Antibody Fv variants against a cyclophilin-like protein

The target is a cyclophilin-like domain-containing protein from Pseudomonadota.

Target sequence: MTRILPGLLSAAVAWLPMVALDAAAQAAPQRVRLVGTDAVLTATLDVSPSASDFVSLLPLELTLEDYAATEKIAYLPRKLTTSGAPEVTRPQAGDLAYYAPWGNLALFHRGAAPARGLIRLGRLEGDLAPLRRPGPMRLRIERLP

Starting Fv, numbered sequentially along each chain: VH: QVQLQESGPGLVKPSETLSLTCTVSGFSSSWHNWHWVRQAPGKGLEWLGVITQGGYTEYNTPFTSRLTISVDTSKNQFSLKLSSVTAADTAVYYCAREKFGALDHWGQGTLVTVSS VL: EIVLTQSPDFQSVTPKEKVTITCRASQSVSNRLHWYQQKPDQSPKLLIKHASQSVSGIPSRFSGSGSGTDFTLTINSLEAEDAATYYCQQVDSLPLTFGQGTKLEIK

Folding the sequences together gives this model.
Amino acid sequence: MTRILPGLLSAAVAWLPMVALDAAAQAAPQRVRLVGTDAVLTATLDVSPSASDFVSLLPLELTLEDYAATEKIAYLPRKLTTSGAPEVTRPQAGDLAYYAPWGNLALFHRGAAPARGLIRLGRLEGDLAPLRRPGPMRLRIERLP
Amino acid sequence: QVQLQESGPGLVKPSETLSLTCTVSGFSSSWHNWHWVRQAPGKGLEWLGVITQGGYTEYNTPFTSRLTISVDTSKNQFSLKLSSVTAADTAVYYCAREKFGALDHWGQGTLVTVSS
Amino acid sequence: EIVLTQSPDFQSVTPKEKVTITCRASQSVSNRLHWYQQKPDQSPKLLIKHASQSVSGIPSRFSGSGSGTDFTLTINSLEAEDAATYYCQQVDSLPLTFGQGTKLEIK
Repeated sequence: MTRILPGLLSAAVAWLPMVALDAAAQAAPQRVRLVGTDAVLTATLDVSPSASDFVSLLPLELTLEDYAATEKIAYLPRKLTTSGAPEVTRPQAGDLAYYAPWGNLALFHRGAAPARGLIRLGRLEGDLAPLRRPGPMRLRIERLP
Repeated sequence: QVQLQESGPGLVKPSETLSLTCTVSGFSSSWHNWHWVRQAPGKGLEWLGVITQGGYTEYNTPFTSRLTISVDTSKNQFSLKLSSVTAADTAVYYCAREKFGALDHWGQGTLVTVSS
Repeated sequence: EIVLTQSPDFQSVTPKEKVTITCRASQSVSNRLHWYQQKPDQSPKLLIKHASQSVSGIPSRFSGSGSGTDFTLTINSLEAEDAATYYCQQVDSLPLTFGQGTKLEIK
């Protein structure tokens, strides 16, 4: 119910509440492996509450589908925390992200327009070509030791 | 093929709780979001809320104090309870499956009349 | 809350004509807008997803366009069976909202 006031973007000074980072933001980054039928990808996750929450769901088996010619997406079994996340994110190729409004994982193989509620979880490593092939893609996602 | 079917009483007395169940058939397991939408006679569509298969819910603002949506994955069912109903809650109630924002399958709808 | 305003509220149309229906959002919803058809006494049916993407089983005469705040549903050769009420829906922000509907009638 609380209305969020948009800041005056052209104003020199805006009143913004201080958001304290908690100790969870100090943890070493986690790495994950995404194992498909014909490809294996890895990713290094951000040190953030949302990324840690994502790791807590692993291992997962997901069937990802094409969306907007820019990403492969699949629902997660539950929503992730959005604590400390930015309100808007501009995705880039290689982003491993979470879209809070739908509760889905998104693997970007191209950049896309800024999206409210999109939270980057980390970066995919290596060749994105497997993600650019049209059609459903089944992946097992698991933590790397 | 996915099919959704609403069930529950078609007549509910004022101040009581409206209770409906949506039974989902024709799919294996899937992690979809499940919605309730209603339509008062002669009026437009009104979104009530959503539940994930894992039980996470979001409700439309006017209903946050009266609406409960729940899921029973063992029965492939999700349910709606709307408490303290009035005549304004008379509507056709639809359940629907969401696939990435789009409601791509709808039940046939069930009319619920709130009357003494 | 994002308000969707459809235009027109009603339209009488002749078969084989091209029909356009607009949906204007009170703020940007990117491409997160869907179109539904509801024939009398029936459930809504998804016609167009994500502003412009086709849906399996929907005749090719239906198409969608737009992004941001202005969206259009087009029927490129109206058939008598297309007499229905049409709704847009945004799914960019909670609460999810529908437009007020556009009723098409056959002359």

All structures and binding outcomes here are computed predictions, not measurements.

Trial 1 makes VH W31Y, replacing a tryptophan that rests against target Tyr75 and Pro77. The variant scores below the starting design, which remains the incumbent. It cannot be placed reliably on the target, so a need for the broader indole ring is only an inference.

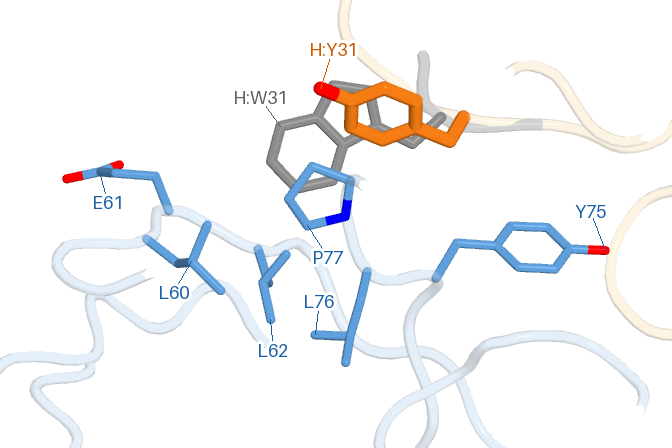
VH W31Y near target Tyr75 and Pro77, with the old side chain gray, the new one orange and target residues blue. The close-ups each come from a single predicted structure, whose polar contacts are dashed; the text follows the consensus of the predictions, so the two can differ.

Trial 2 introduces VH T52Y where threonine only grazes target Pro77. The mutation is predicted to boost binding greatly and is carried forward. VH Tyr52 lies against target Lys79 and Trp102 and hydrogen-bonds to the backbone of target Pro101, probably filling space that threonine cannot reach. Elsewhere, VH Gln53 meets target Pro77 and VH Phe100 meets target Asn104, while VL His50 loses its packing with target Trp102.

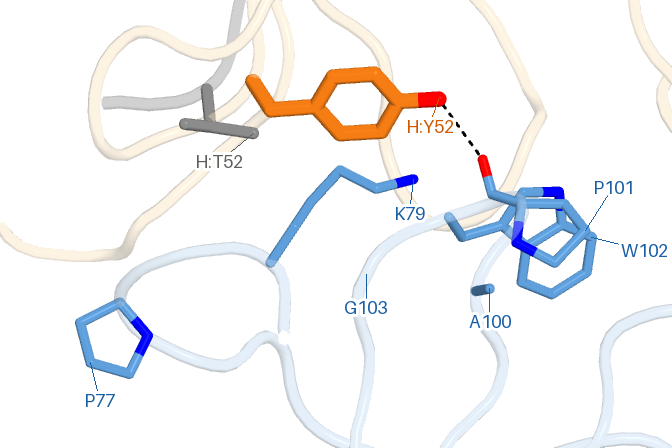
VH T52Y with target Lys79, Pro101 and Trp102.

In trial 3, VH Q53T replaces the glutamine lying against target Pro77. The variant comes out ahead in the prediction and becomes the incumbent. Threonine keeps that contact, and VH His32 now reaches target Tyr75. The shorter, less flexible side chain may help the neighboring loops settle.

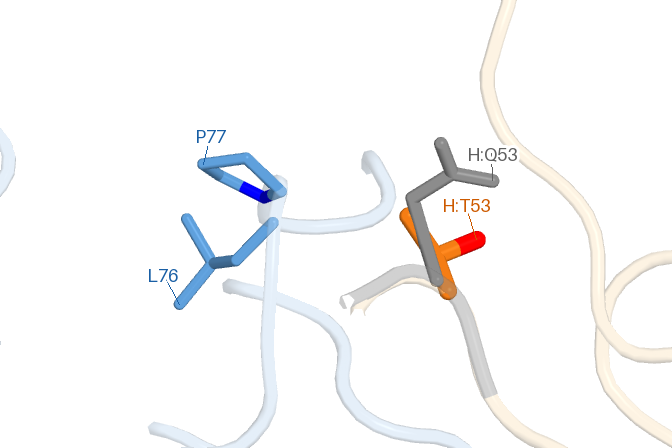
VH Q53T beside target Leu76 and Pro77.

Trial 4 pairs VH Y52D with VL D92W. The tyrosine engages target Lys79, Pro101 and Trp102, whereas VL Asp92 only brushes target Tyr99, Pro101 and Arg116. The pair scores far below the incumbent and is dropped. No dependable complex emerges; losing the tyrosine ring is a plausible cause, but the two effects cannot be separated.

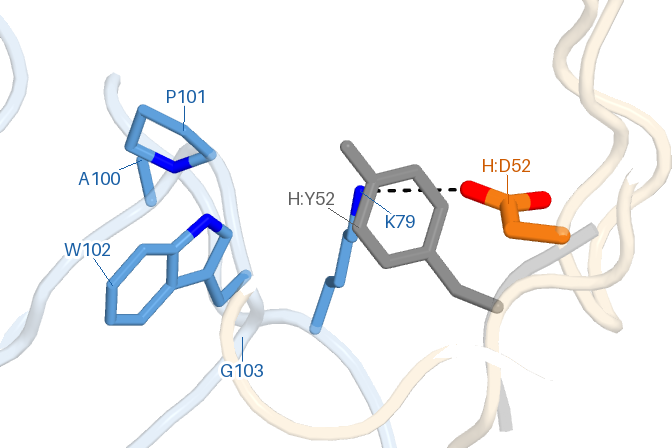
VH Y52D with target Lys79, Pro101 and Trp102.

Trial 5 combines VH Y52W, at the same tyrosine, with VH F100I. The phenylalanine contacts target Ile73, Ala74, Tyr75, Trp102 and Asn104, and its backbone hydrogen-bonds to that Tyr75. The combination is predicted to impair binding severely and is discarded. Its placement is uncertain. Tryptophan may be too bulky, isoleucine may cover less surface than a flat ring, or both.

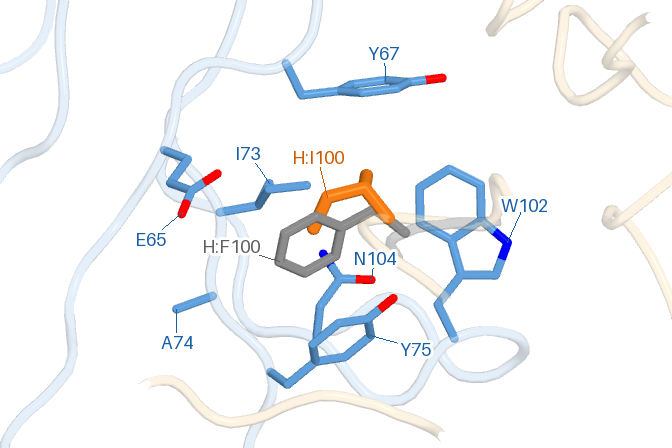
VH F100I among target Ile73, Tyr75 and Trp102.

Trial 6, VH E98D, shortens a glutamate that hydrogen-bonds to target Tyr75 through both side chain and backbone. The variant is far inferior by the score, so glutamate stays. Aspartate keeps those bonds, but VH His32 parts from target Tyr75, and VH Phe100 trades target Asn104 for Glu65. Holding the bonds with a shorter reach may distort the surrounding packing.

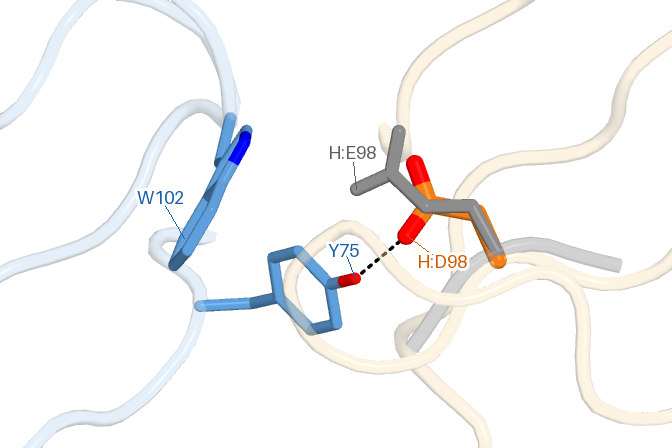
VH E98D with target Tyr75 and Trp102.

Trial 7 makes VH E98R, reversing the charge of the same partner of target Tyr75. This falls far behind in the prediction and is not kept. No reliable arrangement is found, but arginine is longer and its side chain cannot accept hydrogen bonds as glutamate does. Together with the aspartate result, this suggests that both length and chemistry matter.

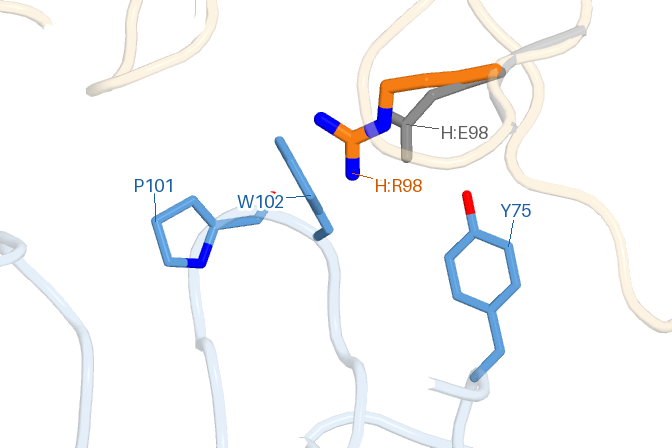
VH E98R laid onto the earlier design's pose, near target Tyr75 and Trp102.

Trial 8 joins VH G101L to VL D92F. The glycine lightly touches target Tyr75 and Trp102, and the aspartate skims target Tyr99, Pro101 and Arg116. Predicted binding diminishes sharply, and the incumbent stands. The model leaves the new contacts unresolved. Either larger side chain could crowd the interface, and the VH loop may need glycine's flexibility.

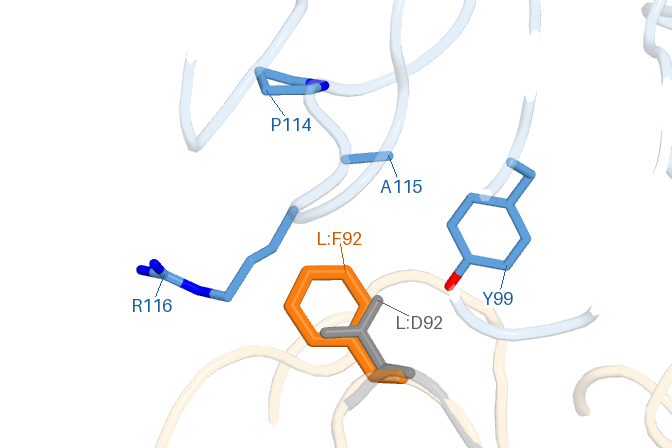
VL D92F laid onto the earlier design's pose, near target Tyr99 and Arg116.

Trial 9 tests VL S30D at a serine in marginal contact with target Ala113. It scores below the incumbent and is set aside. Aspartate makes the same faint contact, so the contacts do not explain the decline.

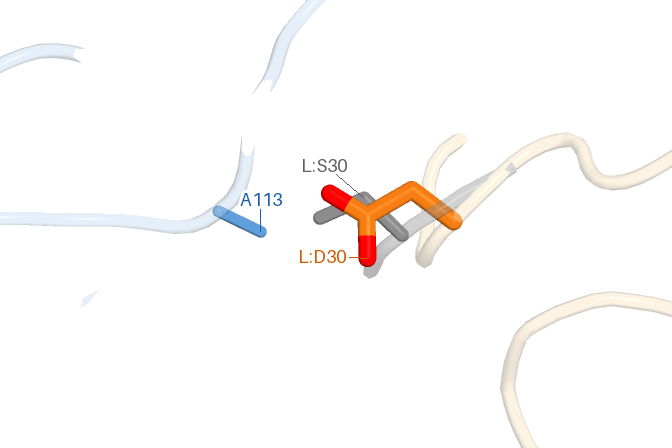
VL S30D beside target Ala113.

Trial 10 combines VL N31L and VL V91S. The asparagine hydrogen-bonds to target Tyr67, while the valine sits against target Trp102 and bonds to it through its own backbone. The pair is far superior by the score and becomes the incumbent. VL Leu31 only grazes target Tyr67 and Ala68. VL Ser91 keeps the backbone bond and replaces nonpolar packing with a side-chain hydrogen bond to target Trp102. A small hydroxyl-bearing residue may suit that spot, although neither mutation can be credited alone.

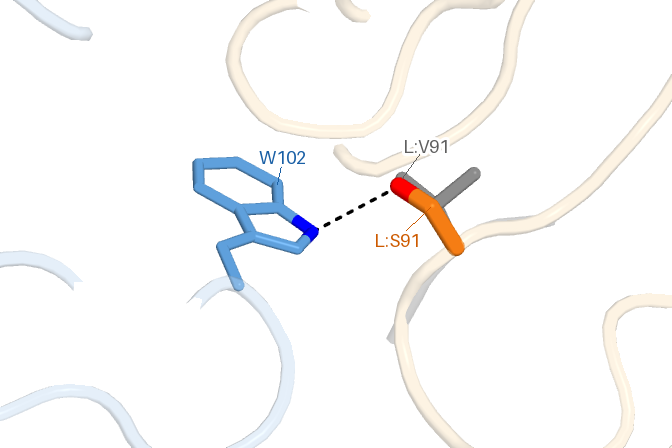
VL V91S beside target Trp102.

In trial 11, VL S28H replaces a serine whose backbone hydrogen-bonds to target Arg116. Predicted binding is essentially unchanged, and serine is retained. Histidine preserves the bond, as is reasonable for a main-chain interaction.

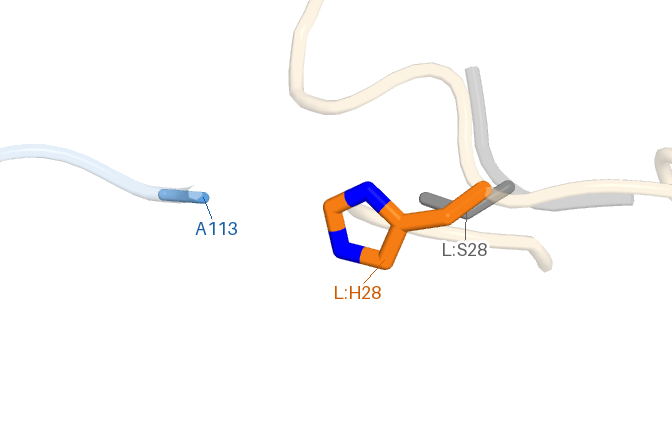
VL S28H near target Ala113.

Trial 12 makes VL S28W, at the same serine, together with VL D92T. In the incumbent, the aspartate forms a salt bridge with target Arg116 and a backbone hydrogen bond to target Tyr99. The variant scores about level and is not adopted. Tryptophan finds no lasting contact, and threonine keeps only the backbone bond. The links to target Arg116 thus seem to contribute little, perhaps because water competes for them.

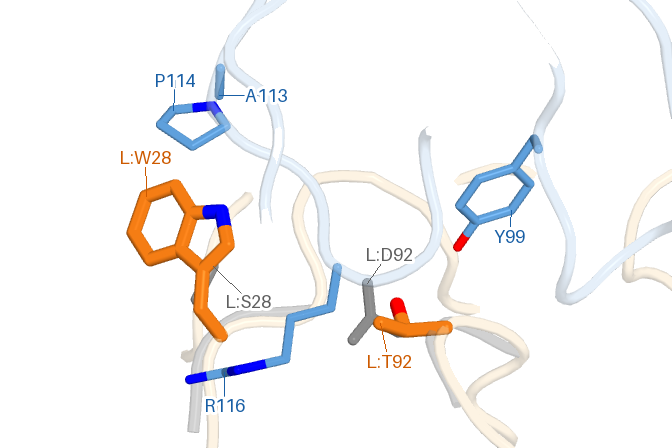
VL S28W and VL D92T with target Tyr99 and Arg116.

Trial 13, VH F100Y, adds a hydroxyl to the ring lodged among target Ile73, Ala74, Tyr75, Trp102 and Asn104. The prediction is roughly a tie, so phenylalanine stays. Tyrosine retains these contacts and adds a hydrogen bond to the backbone of target Tyr75. The cost of stripping water from the hydroxyl may offset that bond.

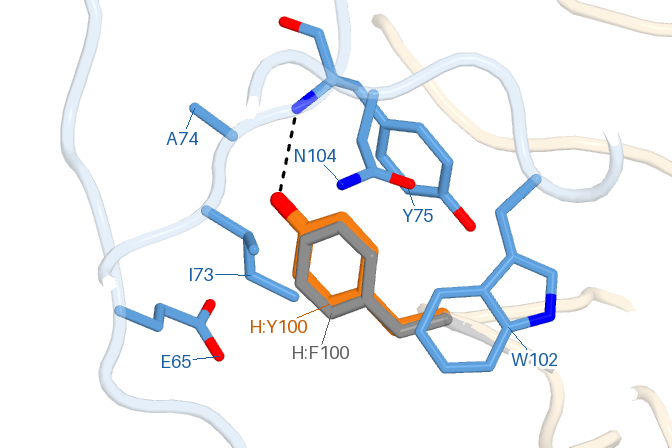
VH F100Y among target Ile73, Tyr75, Trp102 and Asn104.

Trial 14 applies VH Y52N to the tyrosine that lies against target Lys79, Pro101 and Trp102 and bonds to the proline's backbone. The variant comes out far behind in the prediction and is dropped. Asparagine scarcely reaches target Trp102 and Gly103, and the Fv shifts: VH Thr53 leaves target Pro77, and VH Phe100 exchanges target Asn104 for Glu65. The tyrosine therefore appears to help position the wider interface.

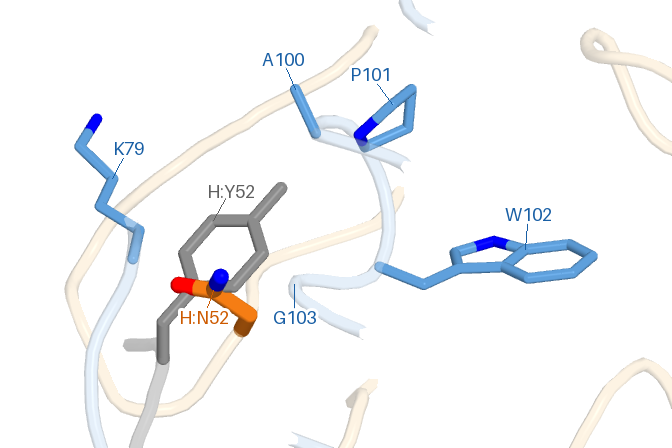
VH Y52N with target Lys79, Pro101, Trp102 and Gly103.

The best design overall comes from trial 10. It carries VH T52Y, VH Q53T, VL N31L and VL V91S, scores far above the start and has a confidently modeled interface.

Final sequence: VH: QVQLQESGPGLVKPSETLSLTCTVSGFSSSWHNWHWVRQAPGKGLEWLGVIYTGGYTEYNTPFTSRLTISVDTSKNQFSLKLSSVTAADTAVYYCAREKFGALDHWGQGTLVTVSS VL: EIVLTQSPDFQSVTPKEKVTITCRASQSVSLRLHWYQQKPDQSPKLLIKHASQSVSGIPSRFSGSGSGTDFTLTINSLEAEDAATYYCQQSDSLPLTFGQGTKLEIK

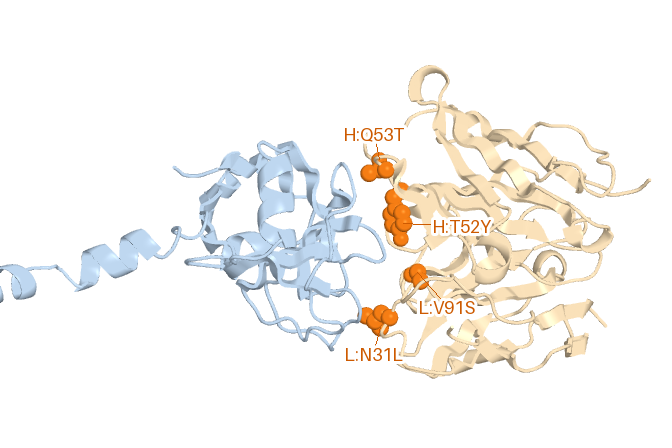
The final complex, with the target pale blue, the binder pale orange and side chains that differ from the start as orange spheres.

The predictions favor a binder that surrounds target Tyr75 and Trp102 with aromatic rings and well-placed hydrogen bonds. They prefer tryptophan at VH 31, over target Tyr75 to Pro77; tyrosine at VH 52, supplying both a ring and a bond to the target Pro101 backbone; glutamate at VH 98, reaching target Tyr75; and phenylalanine or tyrosine at VH 100. Compact threonine is favored at VH 53, as is serine at VL 91 when paired with leucine at VL 31. VH Asn33, Tyr56 and Lys99 and VL Arg32 and His50 also line the modeled interface, including a salt bridge from VH Lys99 to target Glu65, but their preferences are untested.

The predictions disfavor small polar residues at VH 52, a shorter or positive side chain at VH 98, tyrosine at VH 31 and aspartate at VL 30. VH Y52W, VH F100I, VH G101L and aromatics at VL 92 warrant caution, though they appear only in pairs. Changes at VL 28 and threonine at VL 92 seem tolerated but bring no predicted gain.